Design review: a minibinder against a PstS family phosphate-binding protein

The target is the PstS family phosphate ABC transporter substrate-binding protein from Iningainema tapete.

Target sequence: MLAKLNSRLFATAATVAALTIGISVAQPAEKASAQVGAGSSAAGNLYSGFGADYRPIGSGAGINEFRAGNVEFAGTDIPVATEAGEVLVPVAGLTIAAPINPGVGVSGLSQDQVCAIFRREITNYSEVGGPDLPITIVVRTDNSGTKFIVNQTCGATVDQPGDGVIGVPNTGGVISAVSSTPGAIGYTEDANLAGLPSATDARFIGPTYALVREGYESTAVGELLNRIFAEPGRVSELGYSPL

Starting binder: MKKEEKERFKKFLKKQKFWLEAAKKRYSSLDPEDADEYIKFLAEFFIYWFKFNNDELGDDEDVEELLLEYLKEK

This is the structural model for those sequences.
């Protein structure tokens, strides 16, 4: 009785209160302030740090959500070909680290060594001056922007689960698998390391983009992008390279 | 860079008008050495786009040259 009555009262009171106060919960102001996006998990802290309602589901999935009309922009680290009426806007630079299980005790690997690890050409840490410990690589199984950036530097890396290879669908999966798996090493954006050490000092560098529609400049998405461009110090504080 | 590739990149840059105006201001306010480094920095972020969207690898100097043309444009 009370739960059903409360449900009806809440719905009615919310509607009436919004109208009487002049504050509209479901009105254009909330939609404008939400700045709804999805995509690159590497860029997630950038967009949420500037106040966007952003789902960090991966570059490919974000593009699909955008093209389906479910979000107002996609964050993508993949510079995809635009469809009619689309614009691809460079937003910031990503720095991609190689998180490594702390128990490995290896650091300062060269970028070439890490590339060889992700190509499964190096399969034991003893091959790089570390312990006699098999390497487990943690790779993205989705259409990942961070994998794309790594592949631009390293060439084609192993991206299917298998012997010594754990596949994960997002950045959180990389962190969890590296943290919990002895001998694990993965790739993710610096801002998302969550306290894990990186196996390298050097980073893979690559741009991140917003996929938007023509005319975006005068919309809430344009306002978001303008703030990002106007606040390079804040972009840097969030762990990204400002344009 | 081939003529066709240059034209595709120019079309891409024309769609980047929003941030490019801020970049023009930064470029014009920098000492020459810092301005040169800024061009190289910007070029790195567009080289991925160019290499991904062309059948053959472009020349990095060509990207820098085209960016410089746009940054000096009124």
């Amino acid at each position: 009785m009370l739960a059903k009555l409360n449900s009806r009262l809440f719905a009615t009171a919310a509607t009436v209160a919004a109208l009487t106060i002049g504050i509209s919960v479901a009105q254009p102001a909330e939609k404008a302030s939400a700045q709804v996006g999805a995509g690159s998990s590497a860029a997630g802290n950038l967009y949420s740090g500037f106040g966007a309602d952003y789902r960090p589901i991966g570059s490919g999935a974000g593009i699909n959500e955008f093209r389906a009309g479910n979000v107002e922009f996609a964050g993508t680290d993949i510079p995809v070909a635009t469809e009619a009426g689309e614009v691809l806007v460079p937003v910031a630079g990503l720095t991609i680290a190689a998180p490594i299980n702390p128990g490995v005790g290896v650091s300062g690997l060269s970028q070439d060594q890490v590339c060889a690890i992700f190509r499964r050409e190096i399969t034991n840490y003893s091959e790089v001056g570390g312990p006699d410990l098999p390497i487990t690589i943690v790779v993205r199984t989705d259409n990942s922007g961070t994998k794309f950036i790594v592949n631009q530097t390293c060439g084609a890396t192993v991206d299917q689960p298998g012997d010594g290879v754990i596949g994960v669908p997002n950045t959180g999966g990389v962190i969890s698998a590296v943290s919990s798996t002895p001998g694990a090493i993965g790739y993710t954006e610096d801002a998302n390391l969550a306290g894990l050490p990186s196996a390298t000092d050097a980073r893979f560098i690559g741009p991140t983009y917003a996929l938007v529609r023509e005319g975006y400049e005068s919309t809430a998405v344009g306002e978001l992008l303008n703030r990002i461009f106007a606040e390079p110090g804040r972009v840097s504080e969030l762990g990204y390279s400002p344009l | 860079m081939k003529k066709e590739e240059k034209e595709r990149f120019k079309k891409f840059l024309k769609k980047q008008k929003f941030w490019l105006e801020a970049a023009k201001k930064r470029y014009s306010s920098l000492d020459p050495e810092d301005a040169d480094e800024y061009i190289k920095f910007l070029a790195e972020f567009f080289i991925y786009w160019f290499k991904f969207n062309n059948d053959e690898l472009g020349d990095d100097e060509d990207v820098e040259e085209l960016l410089l043309e746009y940054l000096k444009e009124k």

All structures and binding effects described here are computed with a model, not measured.

1. The first step applies R26->K and F46->P to the starting binder, the initial parent. R26, on helix 2, hydrogen-bonds to the target backbone at F229 and L243, and F46, on helix 3, rests against target P90. With both mutations, predicted binding should persist about unchanged, and the parent stays. K26 keeps only the L243 bond, and P46 loses steady contact. New contacts from binder Y48 and N53 to target P79 and A81, respectively, may compensate.

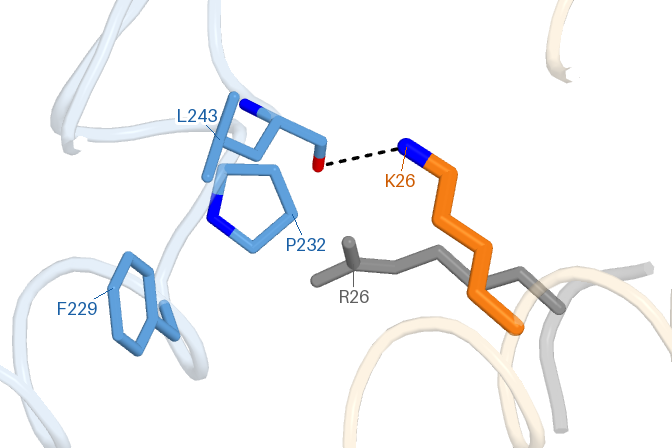
R26->K beside target F229, P232 and L243, with the old side chain gray, the new one orange and the target's residues blue. The close-ups each come from a single predicted structure, whose polar contacts are dashed; the text counts only contacts that most of the models share.

2. Next come W19->F, on helix 2, and F45->H, on helix 3. W19 lies against target P90 and F229, and F45 against target P207 and L243. Carrying both, the modelled complex appears about as stable as the parent, which is retained. F19 meets F229 and L243, while H45 keeps only P207. Both replacements are still rings, which may preserve enough packing on this nonpolar surface.

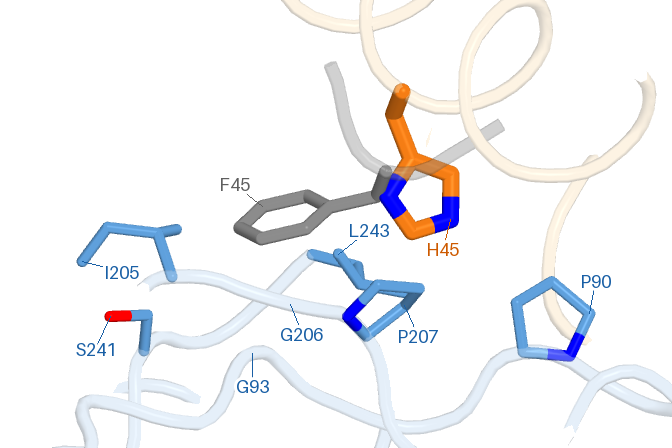
F45->H among target residues including P207, S241 and L243.

3. L42->Y and Y48->G both alter helix 3. L42 only grazes target L243, whereas Y48 covers target Q152, I205, G206 and P207 and hydrogen-bonds to the I205 backbone. Introducing the pair decreases predicted affinity, and it is dropped. The variant cannot be placed reliably on the target, so its contacts are unknown. Crowding at position 42, or a glycine that empties position 48 and loosens the helix, could be responsible.

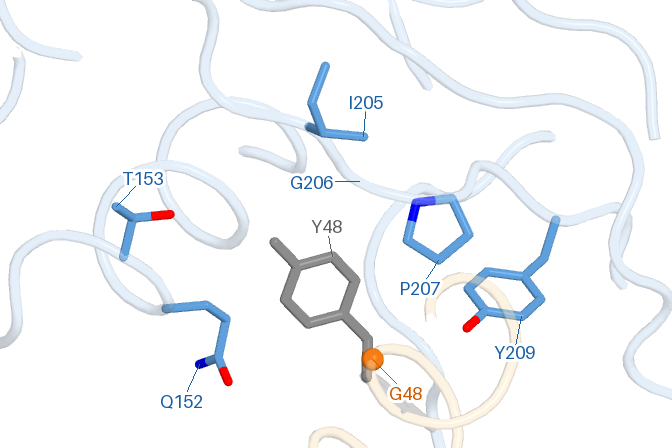
Y48->G, overlaid on the parent's pose, near target Q152, I205, G206 and P207.

4. This step combines A22->H, on helix 2, with F41->Y, on helix 3. A22 has no stable contact, and F41 sits against target S241, P242 and L243. With these mutations the predicted interaction is reinforced, and the variant becomes the parent. H22 hydrogen-bonds to target N226 and leans on F229 and A230. Y41 still covers P242 and L243 and adds hydrogen bonds to the backbone of S241 and P242. Each ring thus combines packing with a polar bond, and either could account for the gain.

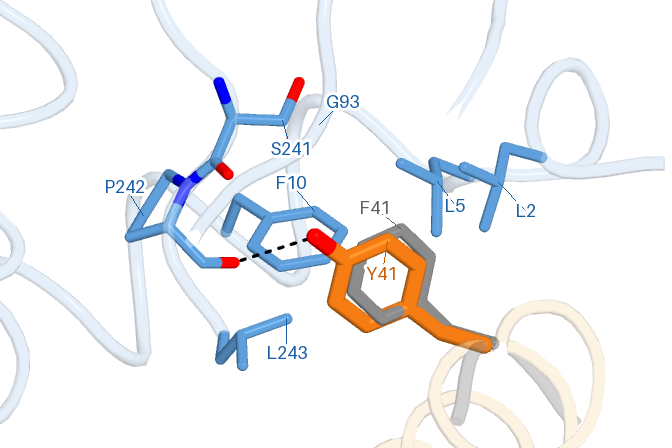
F41->Y near target S241, P242 and L243, with the earlier binder overlaid on the new pose.

5. W19->F is now paired with S29->I, also on helix 2. In this parent W19 touches target V89, P90, F229 and L243, while S29 has no consistent partner. This form is predicted to grip the target about as tightly, and is not adopted. F19 retains P90 and L243, and I29 makes no lasting contact, suggesting that a smaller hydrophobic group suffices at position 19.

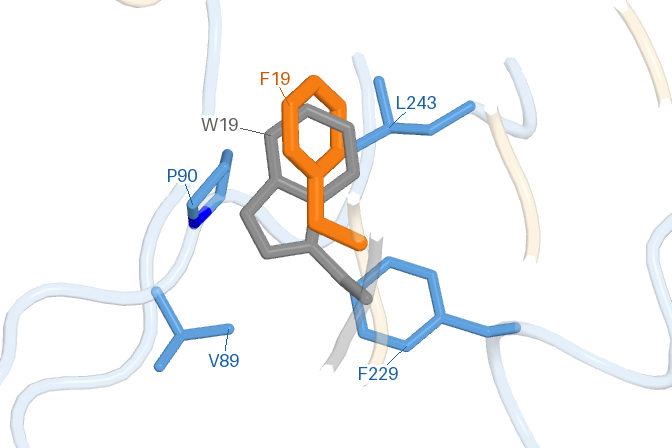
W19->F with target V89, P90, F229 and L243.

6. The mutations here are E44->R and F52->W, on helix 3. E44 has no steady partner, and F52 lies on target I78, P79, V80 and F148. If tested, the variant is expected to come out level with the parent, which stays. R44 contacts target I205 and bonds to its backbone, while W52 keeps its patch except for V80. Small losses, including binder Y48's contact with F148, may offset the added bond.

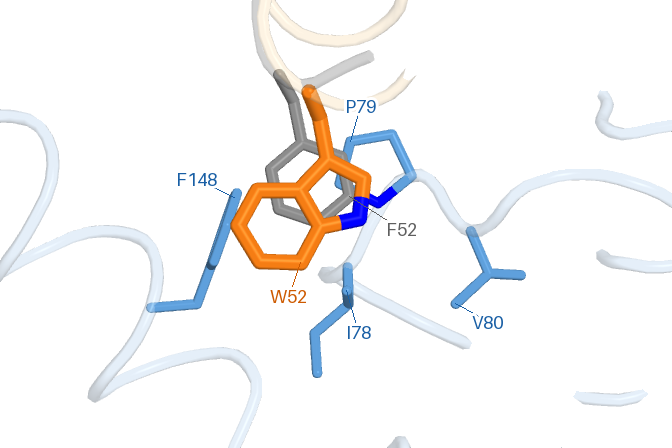
F52->W against target I78, P79, V80 and F148.

7. D34->T and Y38->V sit early in helix 3, where D34 makes no regular contact and Y38 leans on target L243. When they are applied, predicted binding should weaken, so neither is kept. Neither new residue engages the target steadily, and binder Y41 loses its bond to the backbone of target P242. Valine is probably too short to replace the ring, though two beta-branched residues may also destabilize the helix.

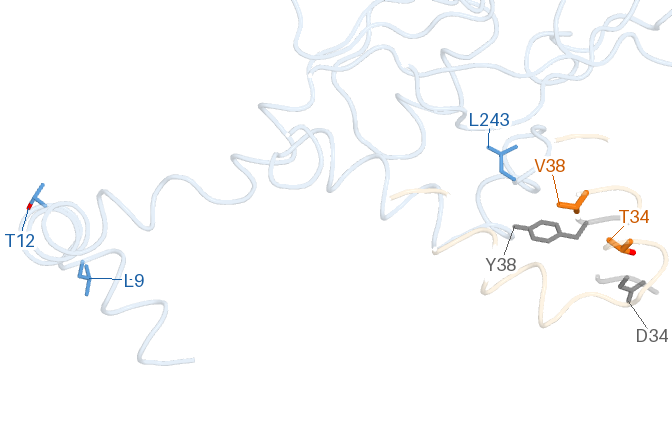
Y38->V and D34->T near target L9, T12 and L243.

8. F52->W returns, this time with E44->N. As before, F52 covers target I78, P79, V80 and F148, and E44 lacks a stable contact. The modelled complex appears about as stable as the parent, which remains in place. N44 finds no steady partner, and W52 again misses V80. Together with step 6, this suggests that a larger ring adds nothing on this patch.

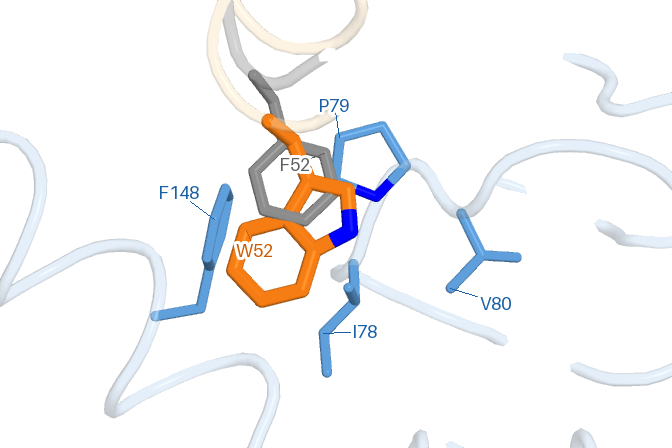
F52->W shown with target I78, P79, V80 and F148.

9. E4->K, on helix 1, and G58->V, in a loop, replace residues with no sustained target contact. Introducing them increases predicted affinity, and both are carried forward. The new residues have no steady contacts either, but binder E33 gains a salt bridge to target R8, and binder Y41 reaches target N6. An indirect effect of charge or loop shape is possible; local contacts do not explain the result.

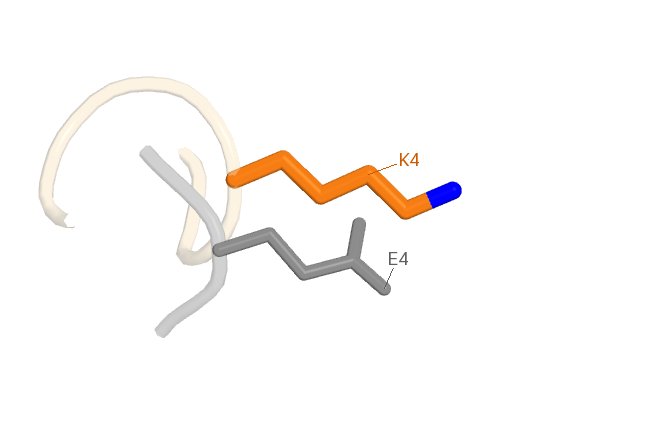
E4->K, with the earlier binder overlaid on the new pose and no target residue near enough to draw.

10. This step makes F18->I, on helix 2, and Y48->E. F18 contacts target Y216, E217, L225, N226 and F229, while Y48 lies over target Q152, G206 and P207 and bonds to the I205 backbone. Due to the pair, the computed interaction is reinforced, giving a new parent. I18 trades L225 for target G222, and E48 keeps only P207. Elsewhere, binder F12 and Q16 settle onto target P90, while binder W19 leaves it and bonds to the backbone of target L243; the two contacts gained in step 9 disappear. The binder may be seating itself better overall, but neither mutation can be credited alone.

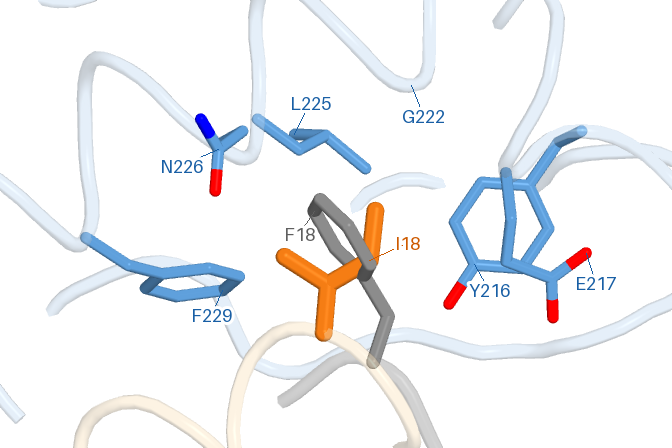
F18->I among target Y216, E217, G222, L225, N226 and F229.

11. W19->L is combined with W49->A, on helix 3. W19 rests on target F229 and L243 and bonds to the latter's backbone, while W49 only brushes target P79, L88 and Y209. This form is predicted to hold the target about as tightly, leaving the parent in place. L19 loses the bond but touches target P90, F229 and L243, and A49 meets Y209. Neither tryptophan seems essential.

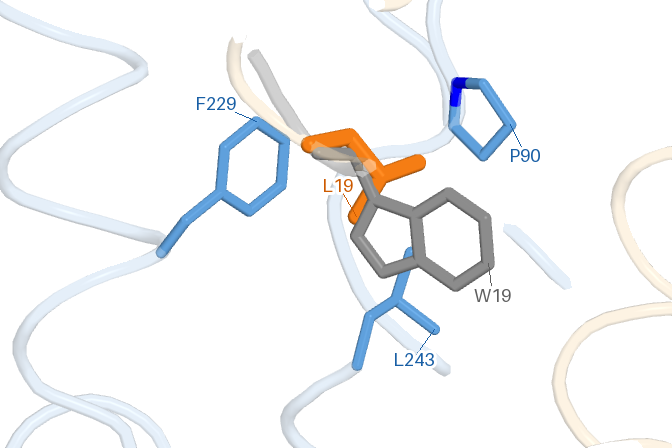
W19->L beside target P90, F229 and L243.

12. Here L42->I accompanies W49->A. L42 now sits against target L243, and W49 skims target P79, L88 and Y209. In a test, the variant is predicted to finish level with the parent, so nothing is carried forward. I42 makes only faint contact with L243, and A49 again meets Y209. Binder Y41 picks up L243 and a backbone bond to target S241, perhaps making up the difference.

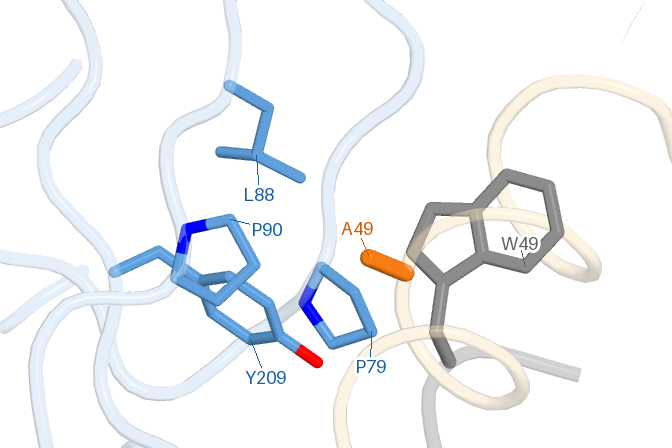
W49->A near target P79, L88, P90 and Y209.

13. Q16->E and F46->L change two residues that touch target P90. Q16, in the loop before helix 2, also hydrogen-bonds to the backbone of target L88. When both are applied, predicted binding should weaken sharply, and the parent is kept. The model finds no dependable placement for the variant. Glutamate lacks glutamine's side-chain hydrogen-bond donor and brings a charge to a nonpolar strand, a plausible cause, although losing the F46 ring may contribute.

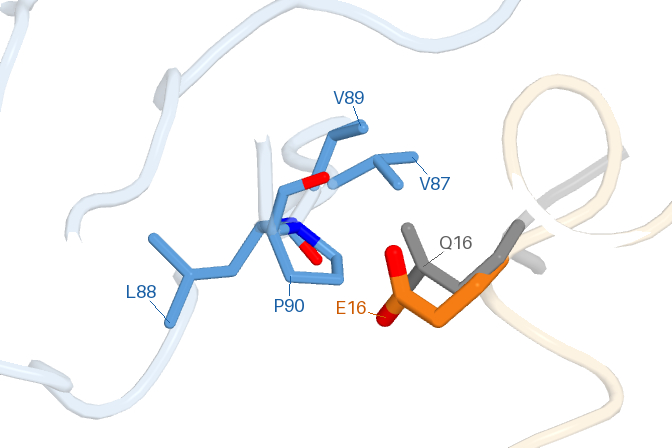
Q16->E alongside target V87, L88, V89 and P90.

14. The next pair is H22->Y and W49->M. H22 bonds to target N226 and touches F229 and A230, while W49 makes glancing contact with target P79, L88 and Y209. The modelled complex appears far less stable than the parent, and the pair is discarded. Y22 keeps the histidine's partners, and M49 fits against P79, L88, P90 and Y209, so their own contacts do not explain the drop. Binder F12 and Q16 lose target P90 and binder W19 loses its backbone bond, hinting that one or both mutations shift the binder.

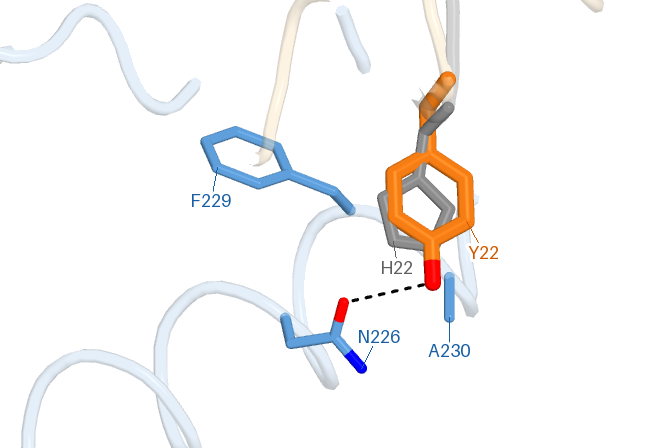
H22->Y with target N226, F229 and A230.

15. I18->W is tried with Y38->F. I18 sits among target Y216, E217, G222, N226 and F229, and Y38 now spans target L9, F10 and L243. Introducing them greatly decreases predicted affinity, so the parent stands. W18 loses F229, F38 keeps only L243, and binder F12 and Q16 again leave target P90. Tryptophan may be too bulky for a site that accepts phenylalanine and isoleucine, or the tyrosine hydroxyl may help position residue 38.

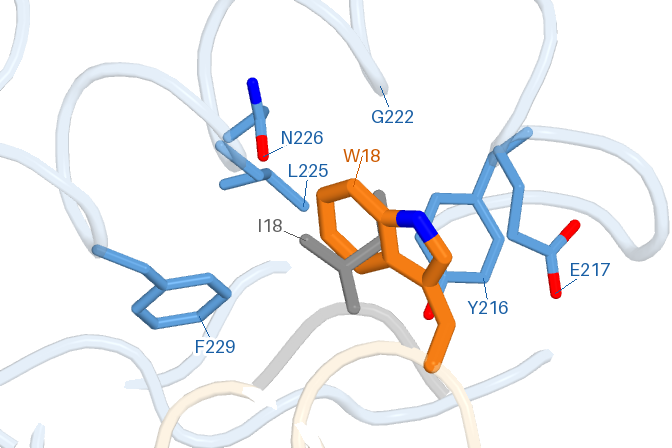
I18->W among target residues including Y216, G222, N226 and F229.

16. F12->Q, on helix 1, is paired with E44->L. F12 rests on target P90, and E44 lightly brushes target M1, L2 and I205. With these mutations the predicted interaction is undermined, and neither is adopted. Q12 has no stable contact, and L44 only grazes target I205 and P207. Binder Q16 also leaves P90, and binder W19 and R26 lose their bonds to target L243 and F229, respectively. Losing nonpolar cover over the proline may be the cause, though F12->Q is not tested alone.

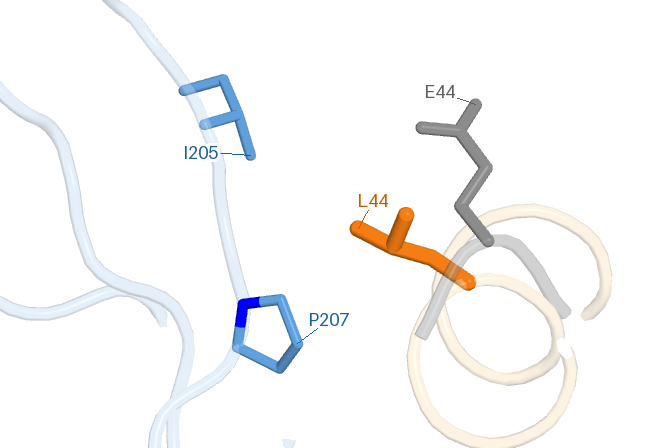
E44->L near target I205 and P207, with the parent overlaid on the variant's pose.

The best design is the one made in step 10, carrying E4->K, F18->I, A22->H, F41->Y, Y48->E and G58->V. It is predicted to bind far better than the starting binder, and its interface is modelled with confidence.

Final binder: MKKKEKERFKKFLKKQKIWLEHAKKRYSSLDPEDADEYIKYLAEFFIEWFKFNNDELVDDEDVEELLLEYLKEK

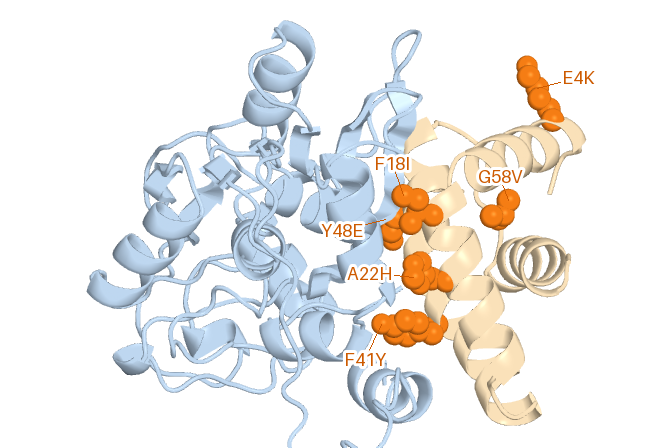
The final complex, with the target pale blue, the binder pale orange and the side chains that differ from the start as orange spheres.

The predictions favor a binder that covers the target's nonpolar patches and hydrogen-bonds to the exposed backbone beside them. Around target L88 and P90, that means a neutral amide at binder position 16, with F12 and F46 against the proline. Along the target helix bearing N226 and F229, it means a moderately sized hydrophobic residue at 18 and a compact polar ring, histidine, at 22. Target P242 and L243 are enclosed by binder W19, R26, Y38, Y41, L42 and F45, with tyrosine the best-supported choice at 38 and 41. Binder F52 supplies a sufficient ring for target P79, V80 and F148.

The model tolerates smaller hydrophobic residues at binder position 19, alanine at 49, several polar residues at 44 and glutamate at 48. It disfavors variants with a negative charge at 16, tryptophan at 18, tyrosine at 22, a polar residue at 12, glycine at 48 or a replacement for Y38. Each of these comes with a second mutation, so the partners, particularly L42->Y, F46->L and W49->M, also deserve caution.